# Notes on a minibinder interface with a Streptomyces family I36 protein

The target is a peptidase inhibitor family I36 protein from Streptomyces, and the sequence shown may be a single domain of it. The site considered here poses a mixed chemical problem. Its centre is a strand rich in aromatic and aliphatic side chains, which calls for greasy cover. Its margins are loops with acidic, hydroxyl and amide groups, which call for polar partners or at least for side chains that tolerate them. A binder must serve both without putting the wrong polarity in either place.

All structures and binding outcomes below are computed; however plausible, none has been measured.

Target sequence: MGHTGRCASSHICLYYGSGESGAKFTRAYDDNSAKITLAIPDLAGYTFDSSGSGAGQAVKNNAASAEIYGSHCSMWVYYNSNYGGNIDYFGDSSYGQLWYTYNQNASLKAGCP

Starting binder, a minibinder of 72 residues: VNLSSSYMRIRFPRSESLIERAAKFLRSMGVKVEVEDGSLHIDLESFTRVLKKIGSSEDVPDAIFRILERLR

This is the structural model for those sequences.
């Protein structure tokens, strides 16, 4: 299974908890364009807006797991703001623990080829 | 200490064959990669050097984005 049911189609999700648990932060990307359509150069100022553990807390440097729901689409999460440092890349409707950017998630991009 | 290069982990939980094909292709270009538990770990410095040598202006994630599309 390539998605959890907690992330809407054509969206990315960052989760406060491991195992795609707790409150989430979600944003849409355009799955009808062959390009990067979501770019967040700094996750500062965003909060986990859903119910659950971590609700209302800052998203930056505070996400444990992530998901993208979109076949042939990709999201990648950066360690530093402005698209720098280590990267966790998620493709083809995938989810899992942030590895290099676990609680160190500062920027992200998403799109479809 | 963050003295070393940066790394990228690529996850395709349902596409182990795609991960292996990507690893083989990247290694053939001189990129330093490791496969672990169906994930591809890429040394970003080595990939950046390879992209520069072939005249590409793409960032590594953008290049991977296109490589995966071609290998599907």
């Amino acid at each position: 299974m390539g998605h959890t049911g907690r992330c809407a189609s054509s969206h990315i999700c960052l989760y406060y908890g491991s195992g795609e648990s707790g409150a989430k932060f979600t944003r849409a990307y355009d799955d009808n364009s062959a390009k990067i359509t979501l770019a967040i150069p700094d996750l500062a100022g965003y909060t986990f807006d859903s119910s659950g553990s971590g609700a209302g807390q800052a998203v930056k440097n505070n996400a444990a797991s992530a998901e993208i729901y979109g076949s042939h689409c990709s999201m990648w999460v950066y360690y530093n703001s402005n698209y720098g440092g280590n990267i966790d890349y998620f493709g083809d409707s995938s989810y899992g623990q942030l590895w290099y950017t676990y609680n160190q998630n500062a920027s992200l991009k998403a799109g479809c080829p | 200490v963050n003295l070393s290069s940066s790394y990228m982990r690529i996850r395709f939980p349902r596409s182990e064959s795609l991960i292996e094909r990507a690893a083989k292709f990247l290694r053939s270009m001189g990129v330093k990669v490791e496969v672990e538990d169906g994930s591809l770990h890429i040394d970003l410095e080595s990939f950046t050097r390879v992209l520069k040598k072939i005249g590409s202006s793409e960032d590594v994630p953008d290049a991977i984005f296109r490589i995966l599309e071609r290998l599907r």

In the starting model, the binder's first strand pairs backbone to backbone with the target strand at Ile87, Tyr89 and Gly91. Binder Ile10, Ile64 and Leu68 lie against target Tyr89, while binder Leu44 and Pro61 cover target Ile87. Binder Phe65 reaches target Trp76 and the chain end near Cys112 and Pro113. At the margins, binder Arg72 forms a salt bridge with target Asp92, and binder His41 hydrogen-bonds to target Tyr100. Each mutant below is compared with the working design, meaning the best one so far.

## The pairing strand and the loop that follows it

The Y7M variant is likely to bind the target about as well as the working design, which stays unchanged. Binder residue 7 opens the pairing strand. As tyrosine it lies against target Tyr100, while its backbone hydrogen-bonds with target Asn86 and Ile87. Methionine keeps every one of these contacts. The backbone bonds do not depend on the side chain, which may be why the exchange costs so little.

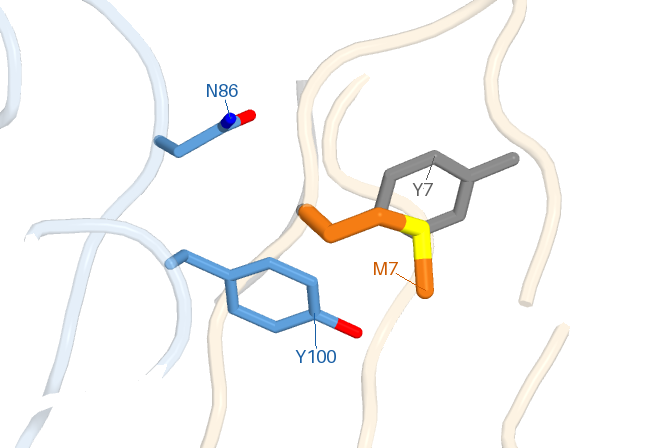
Close-up of Y7M with target Asn86 and Tyr100; the old side chain is gray, the new one orange and the target's residues blue. These views use one predicted model apiece and draw its polar contacts as dashes; only those that persist from model to model count as bonds in the text.

R14K is worth a look because it is predicted to leave binding to the target unmoved. The working design is retained. Binder residue 14 sits in the loop after the strand, where arginine only grazes target Met1. Lysine has no steady target contact at all. Both side chains carry a positive charge, and there is little contact here to lose.

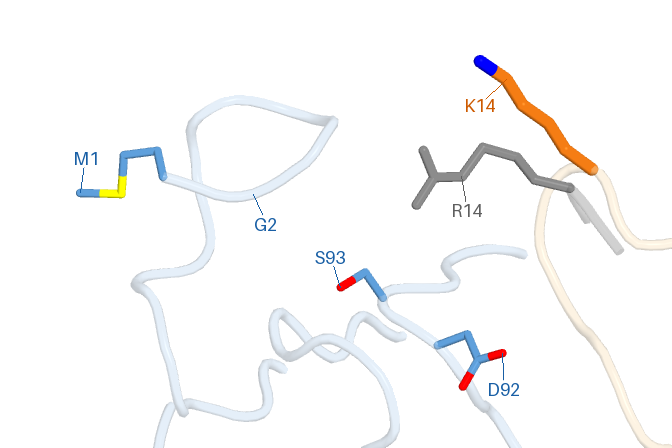
Close-up of R14K with target Met1, Gly2, Asp92 and Ser93.

It is through F12M that the binder is modified next, and its predicted affinity for the target rises. The edit is carried forward. Binder residue 12 lies at the start of the same loop, against target Gly91 and Asp92. Methionine touches the same two residues as phenylalanine did, so the contacts do not explain the gain. They show only that an aromatic ring is not needed to cover this spot.

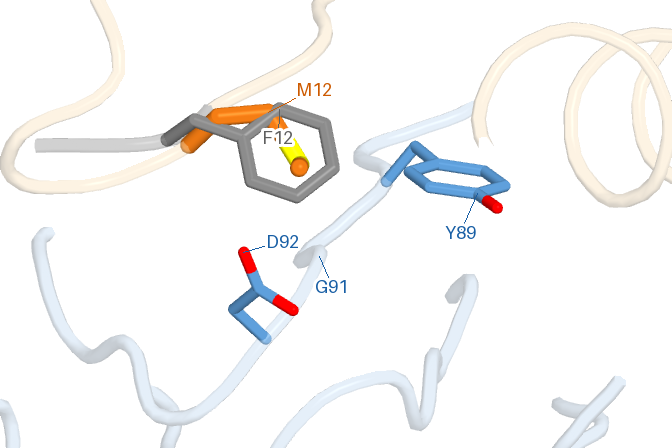
Close-up of F12M with target Tyr89, Gly91 and Asp92.

The R9E variant of the binder is modelled as engaging the target far less strongly than the working design does, and Arg9 is kept. Binder residue 9 is in the middle of the pairing strand. Its arginine side chain hydrogen-bonds to the backbone of target Gln97 and lies against target Trp99 and Tyr100. Glutamate keeps the strand pairing and the two aromatic neighbours but loses the bond to Gln97. It also brings a negative charge close to target Asp88, and this repulsion probably contributes to the loss. Elsewhere, binder Ile64 loses its contact with target Tyr89.

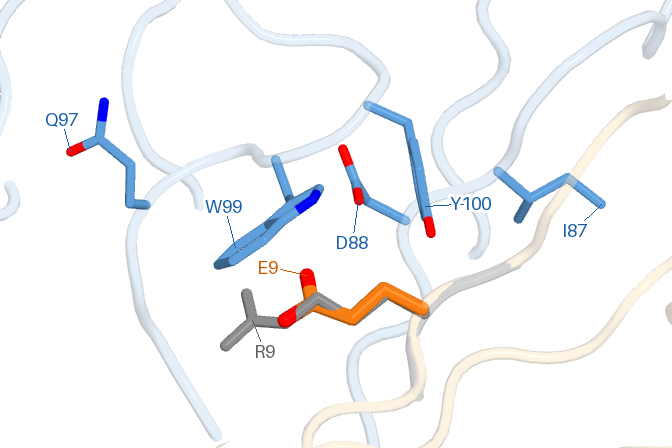
Close-up of R9E with target Ile87, Asp88, Gln97, Trp99 and Tyr100.

The P13I variant is likely to bind the target more avidly than the working design, and it replaces it. Binder residue 13 is in the loop, where proline rests on target Ser93 and Ser94. Isoleucine stays against Ser94, reaches target Tyr95 in place of Ser93, and gains a hydrogen bond from its own backbone to Ser94. That added bond is a reasonable, though unproven, source of the improvement.

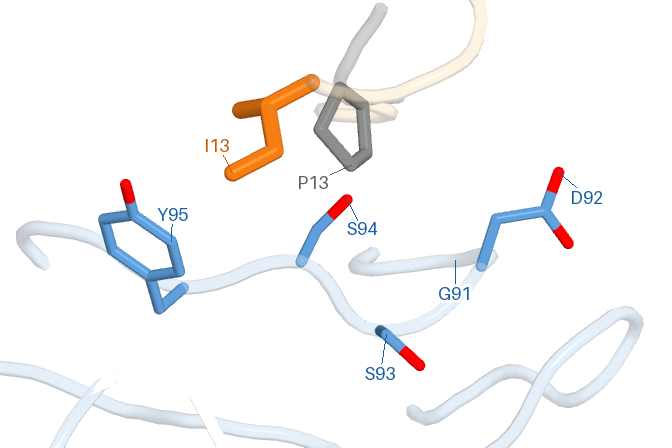
Close-up of P13I with target Gly91, Asp92, Ser93, Ser94 and Tyr95.

## The helical cover over Ile87 and Tyr89

L44F is worth a look because it is predicted to impair binding to the target. Leu44 therefore stays. Binder residue 44 lies on the second helix, and its leucine makes only light contact with target Gly85 and Ile87. Phenylalanine sits more firmly against Ile87, yet the neighbourhood changes. Binder Pro61 loses target Trp76, Ile64 loses Tyr89 and Phe65 loses Ser74, while Met12 gains Tyr89. The bulkier ring may fill its own spot at the expense of the third helix.

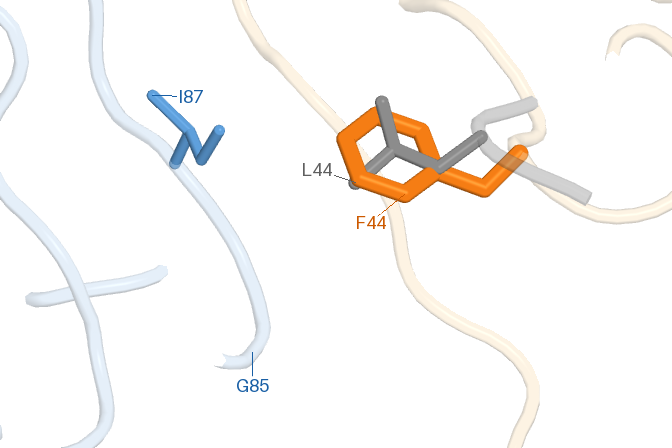
Close-up of L44F with target Gly85 and Ile87.

It is through L68G that the binder is modified here, and its predicted affinity for the target falls sharply. The edit is dropped. Binder Leu68, on the third helix, covers target Tyr89. Glycine has no side chain to do this, and the loss of greasy cover over an aromatic residue is the likely reason. Binder Phe65 picks up target Lys35 and Ile36, while binder Met12 loses Asp92, so the effect is not confined to one position.

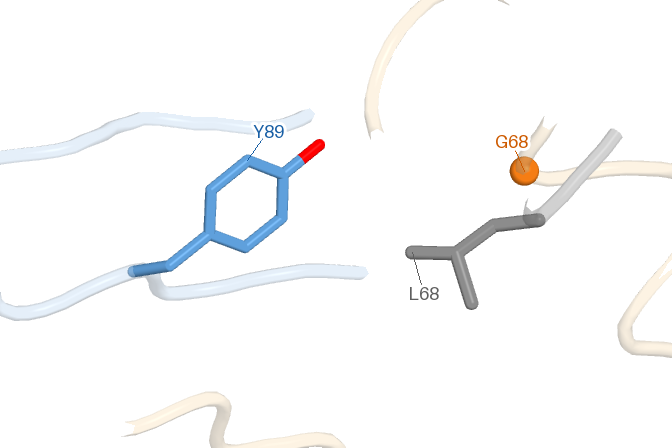
Close-up of L68G with target Tyr89.

The R14K variant, now tried in a binder that carries Met12 and Ile13, is modelled as engaging the target as strongly as the working design does. Arg14 remains in place. In this setting the arginine rests against target Ser93, whereas lysine makes only slight contact with target Asp92. The positive charge is kept, and the small shift in contacts has no visible consequence.

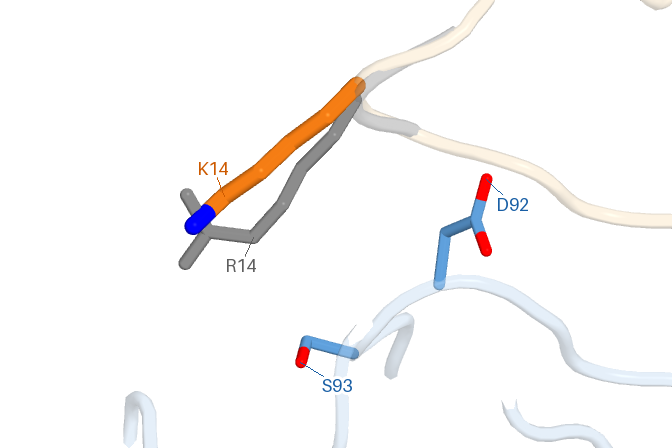
Close-up of R14K, in the updated binder, with target Asp92 and Ser93.

The I10T variant is likely to bind the target far less avidly than the working design, which keeps Ile10. Binder residue 10 is on the pairing strand, facing target Tyr89. Threonine still touches that tyrosine, and the only other recorded change is that binder Pro61 loses target Ile87. The contacts alone do not account for so large a drop. Threonine is smaller and more polar than isoleucine, which may suit this greasy position poorly.

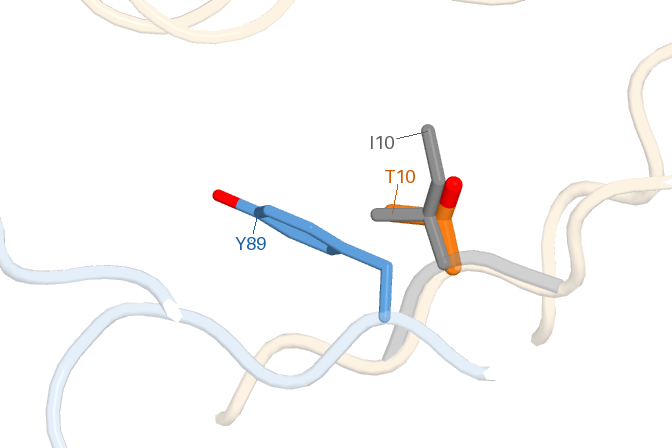
Close-up of I10T with target Tyr89.

P61K is worth a look because it is predicted to impair binding to the target. The proline is retained. Binder residue 61, on the third helix, covers target Trp76 and Ile87. Lysine keeps Ile87 but exchanges Trp76 for target Tyr78. Around it, binder Ile64 loses Tyr89, Phe65 loses Ser74, and Met12 trades Asp92 for Tyr89. A charged side chain is probably a poor substitute for a nonpolar one between these greasy neighbours.

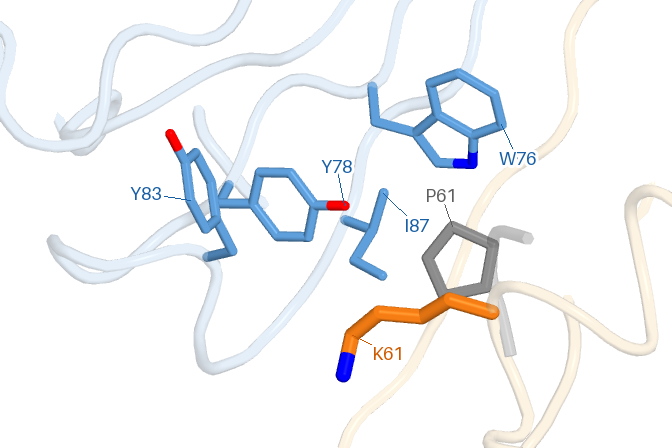
Close-up of P61K with target Trp76, Tyr78, Tyr83 and Ile87.

## The aromatic corner and the acidic loop

It is through H41F that the binder is modified at this corner, and its predicted affinity for the target holds steady. The working design does not change. Binder His41, on the third strand, lies against target Trp99 and Tyr100 and hydrogen-bonds to Tyr100. Phenylalanine gives up the hydrogen bond but keeps both aromatic contacts. The shared ring character may be what matters more here.

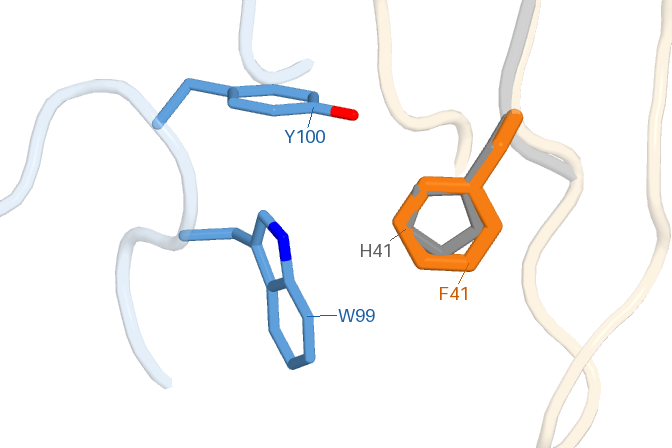
Close-up of H41F with target Trp99 and Tyr100.

The M12S variant of the binder is modelled as engaging the target less strongly than the working design does, so Met12 stays. The methionine covers target Gly91 and Asp92. Serine instead hydrogen-bonds to Asp92 and no longer covers Gly91. Nearby, binder Arg14 gains contact with Asp92, but Ser15 loses its hydrogen bond to that residue and Ile13 loses its side-chain contact with target Ser94. The new polar contact seems not to repay the loss of a larger, greasier side chain.

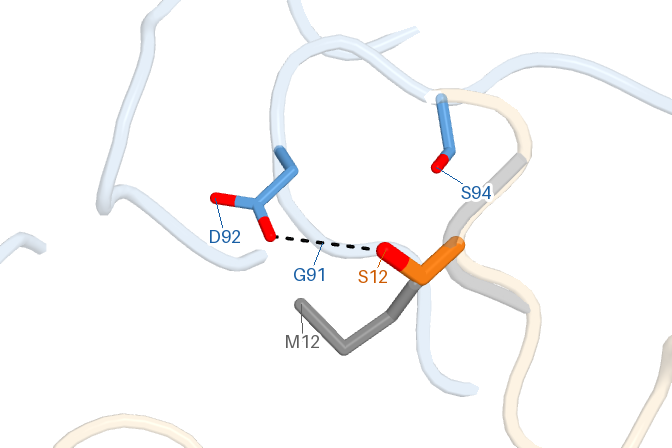
Close-up of M12S with target Gly91, Asp92 and Ser94.

The H41Y variant is likely to bind the target about as well as the working design, and His41 is left as it is. Tyrosine lies against target Trp99 and Tyr100, as histidine does, but without the hydrogen bond to Tyr100. Although tyrosine has a hydroxyl group, the model shows no replacement bond. Once more an aromatic ring is preserved, which is a plausible reason for the even result.

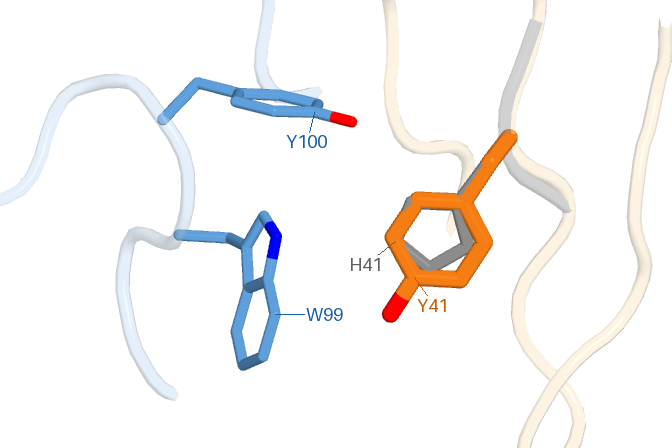
Close-up of H41Y with target Trp99 and Tyr100.

I10E is worth a look because it is predicted to impair binding to the target severely. Ile10 is kept. The isoleucine covers target Tyr89 from the middle of the pairing strand. With glutamate, the modelling does not settle on a trustworthy placement of the binder, so there are no new contacts to interpret. A negative charge in a position that faces an aromatic ring within a greasy patch is the likely difficulty.

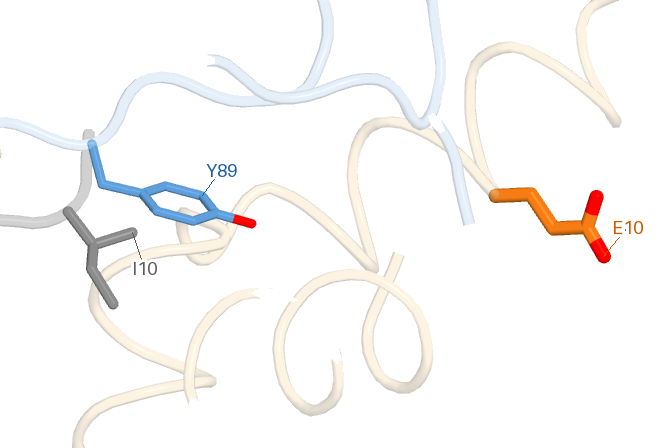
The I10E variant laid onto the earlier design's pose, with target Tyr89.

## The third helix and the ends of the pairing strand

It is through F65M that the binder is modified on its third helix, and its predicted affinity for the target rises. The edit joins the working design. Binder Phe65 spans target Ser74, Trp76, Gly111, Cys112 and Pro113. Methionine keeps all of these except Ser74, and binder Glu69, on the same helix, gains a hydrogen bond to target His72. That extra bond may help, but the contacts do not settle the matter.

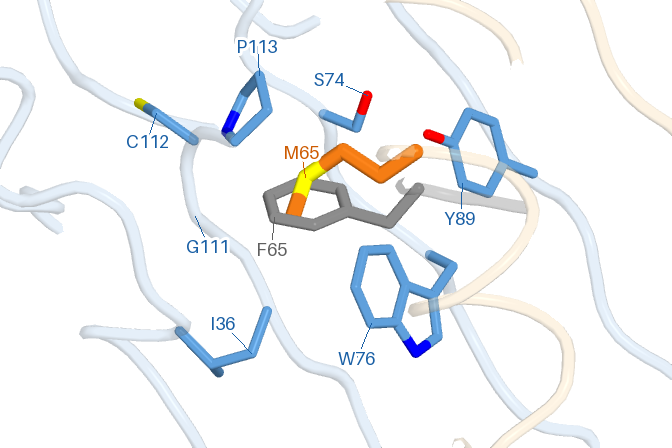
Close-up of F65M with target Ile36, Ser74, Trp76, Tyr89, Gly111, Cys112 and Pro113.

The R9E variant, now tried in a binder that also carries Ile13 and Met65, is modelled as engaging the target far less strongly than the working design does. Arg9 is retained. This time the binder adopts a different pose. Glutamate hydrogen-bonds to target Asn86 through both backbone and side chain, and it touches Asn86 and Tyr100. Strand pairing remains with target Ile87 but not with Tyr89, and the arginine's contacts with Gln97 and Trp99 are gone. Reversing the charge is again the simplest explanation, although the altered pose makes a residue-by-residue reading uncertain.

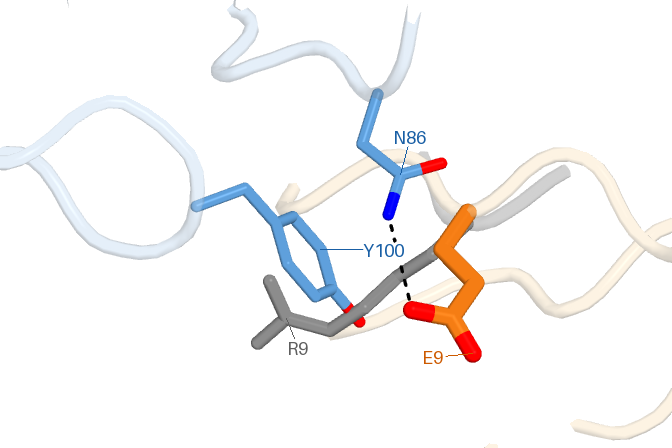
Close-up of R9E, with the old binder laid onto the new pose, and target Asn86 and Tyr100.

The S6D variant is likely to bind the target about as well as the working design, which stands. Binder residue 6 lies in the loop just before the pairing strand, where serine only skims target Gly85 and Asn86. Aspartate rests more closely on the same two residues. The closer contact brings no predicted gain, perhaps because both side chains are small and polar at an already polar margin.

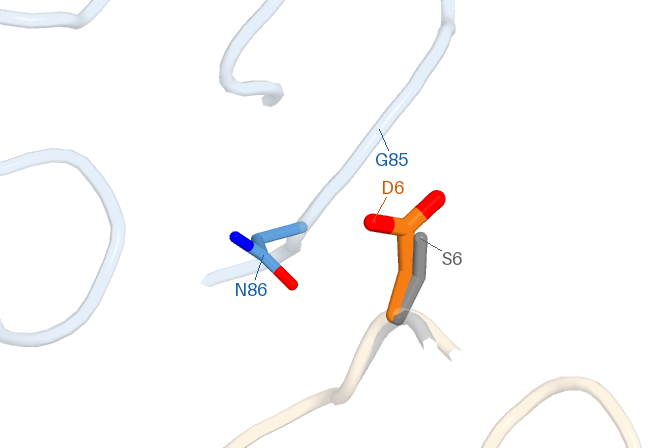
Close-up of S6D with target Gly85 and Asn86.

D62E is worth a look because it is predicted not to move binding to the target. Asp62 remains. This third-helix residue has slight contact with target Ile36 and Trp76, and the longer glutamate reaches both more fully. Binder Asp59 also gains a salt bridge with target Lys109. The added contacts do not translate into a better prediction, and nothing in them explains why. The negative charge, at least, is the same in both variants.

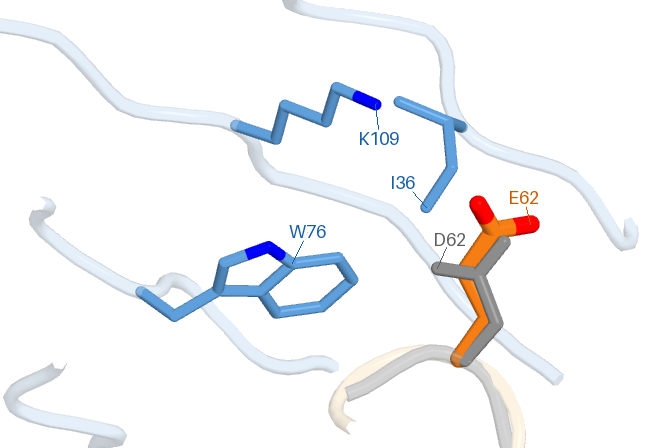
Close-up of D62E with target Ile36, Trp76 and Lys109.

It is through L44K that the binder is modified on its second helix, and its predicted affinity for the target falls sharply. The edit is not adopted. Leucine covers target Ile87. Lysine loses that contact, and its side chain hydrogen-bonds to the backbone of target Gly85 instead. Binder Pro61 also loses target Trp76 and Ile87, while Met12 trades Asp92 for Tyr89 and Met65 gains Tyr89. A charged side chain probably cannot replace greasy cover over Ile87.

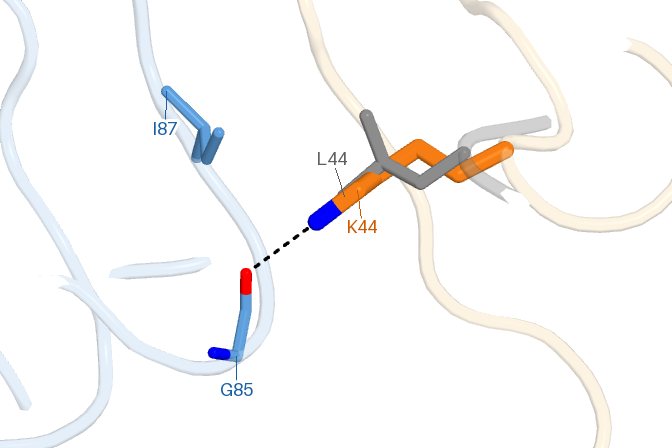
Close-up of L44K with target Gly85 and Ile87.

## The resulting interface

The best design overall is the starting binder with F12M, P13I and F65M. It is predicted to bind far better than the start, and its modelled interface is a confident one. Each of the three edits improved the prediction when it was added, but their shares of the total gain are not known.

Best design: VNLSSSYMRIRMIRSESLIERAAKFLRSMGVKVEVEDGSLHIDLESFTRVLKKIGSSEDVPDAIMRILERLR

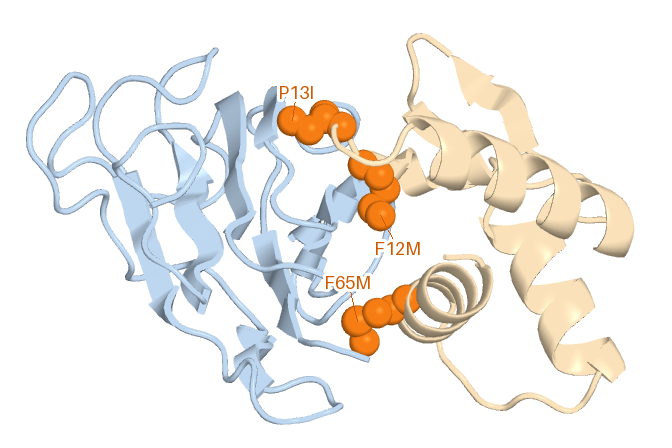
The whole final complex, with the target pale blue, the binder pale orange, and the side chains that differ from the start shown as orange spheres.

## What this target wants from a binder

The predictions favor a greasy core over target Ile87 and Tyr89. Binder position 10 wants isoleucine, since both threonine and glutamate bring large predicted losses. Position 68 wants a real side chain such as leucine, judging from the glycine variant alone. Position 44 favors leucine: phenylalanine is worse and lysine far worse, so neither extra aromatic bulk nor charge helps. Position 61 favors proline over lysine, though no other nonpolar residue is tested there.

Greasy does not have to mean aromatic. Methionine is preferred to phenylalanine at positions 12 and 65, and at position 12 it is also preferred to serine, even though serine hydrogen-bonds to target Asp92. At position 13, isoleucine is favored over proline, with a backbone hydrogen bond to target Ser94 as a possible reason.

Charge matters most at position 9. Arginine suits the ground between target Asp88, the backbone of Gln97 and the aromatic pair Trp99 and Tyr100, while glutamate is strongly disfavored in both settings tried. Position 41 accepts histidine, phenylalanine or tyrosine, so an aromatic ring there appears sufficient. Position 7 accepts tyrosine or methionine.

Some margins are forgiving. Lysine for arginine at position 14, aspartate for serine at position 6, and glutamate for aspartate at position 62 all leave the prediction level, so new contacts at the rim are not a dependable route to improvement. Binder Arg11, Glu69 and Arg72 make polar contacts in the final model, including the salt bridge from Arg72 to target Asp92. They are sensible to keep, but no variant tests them. Above all, the predictions advise against placing charge in the greasy centre, or negative charge beside target Asp88.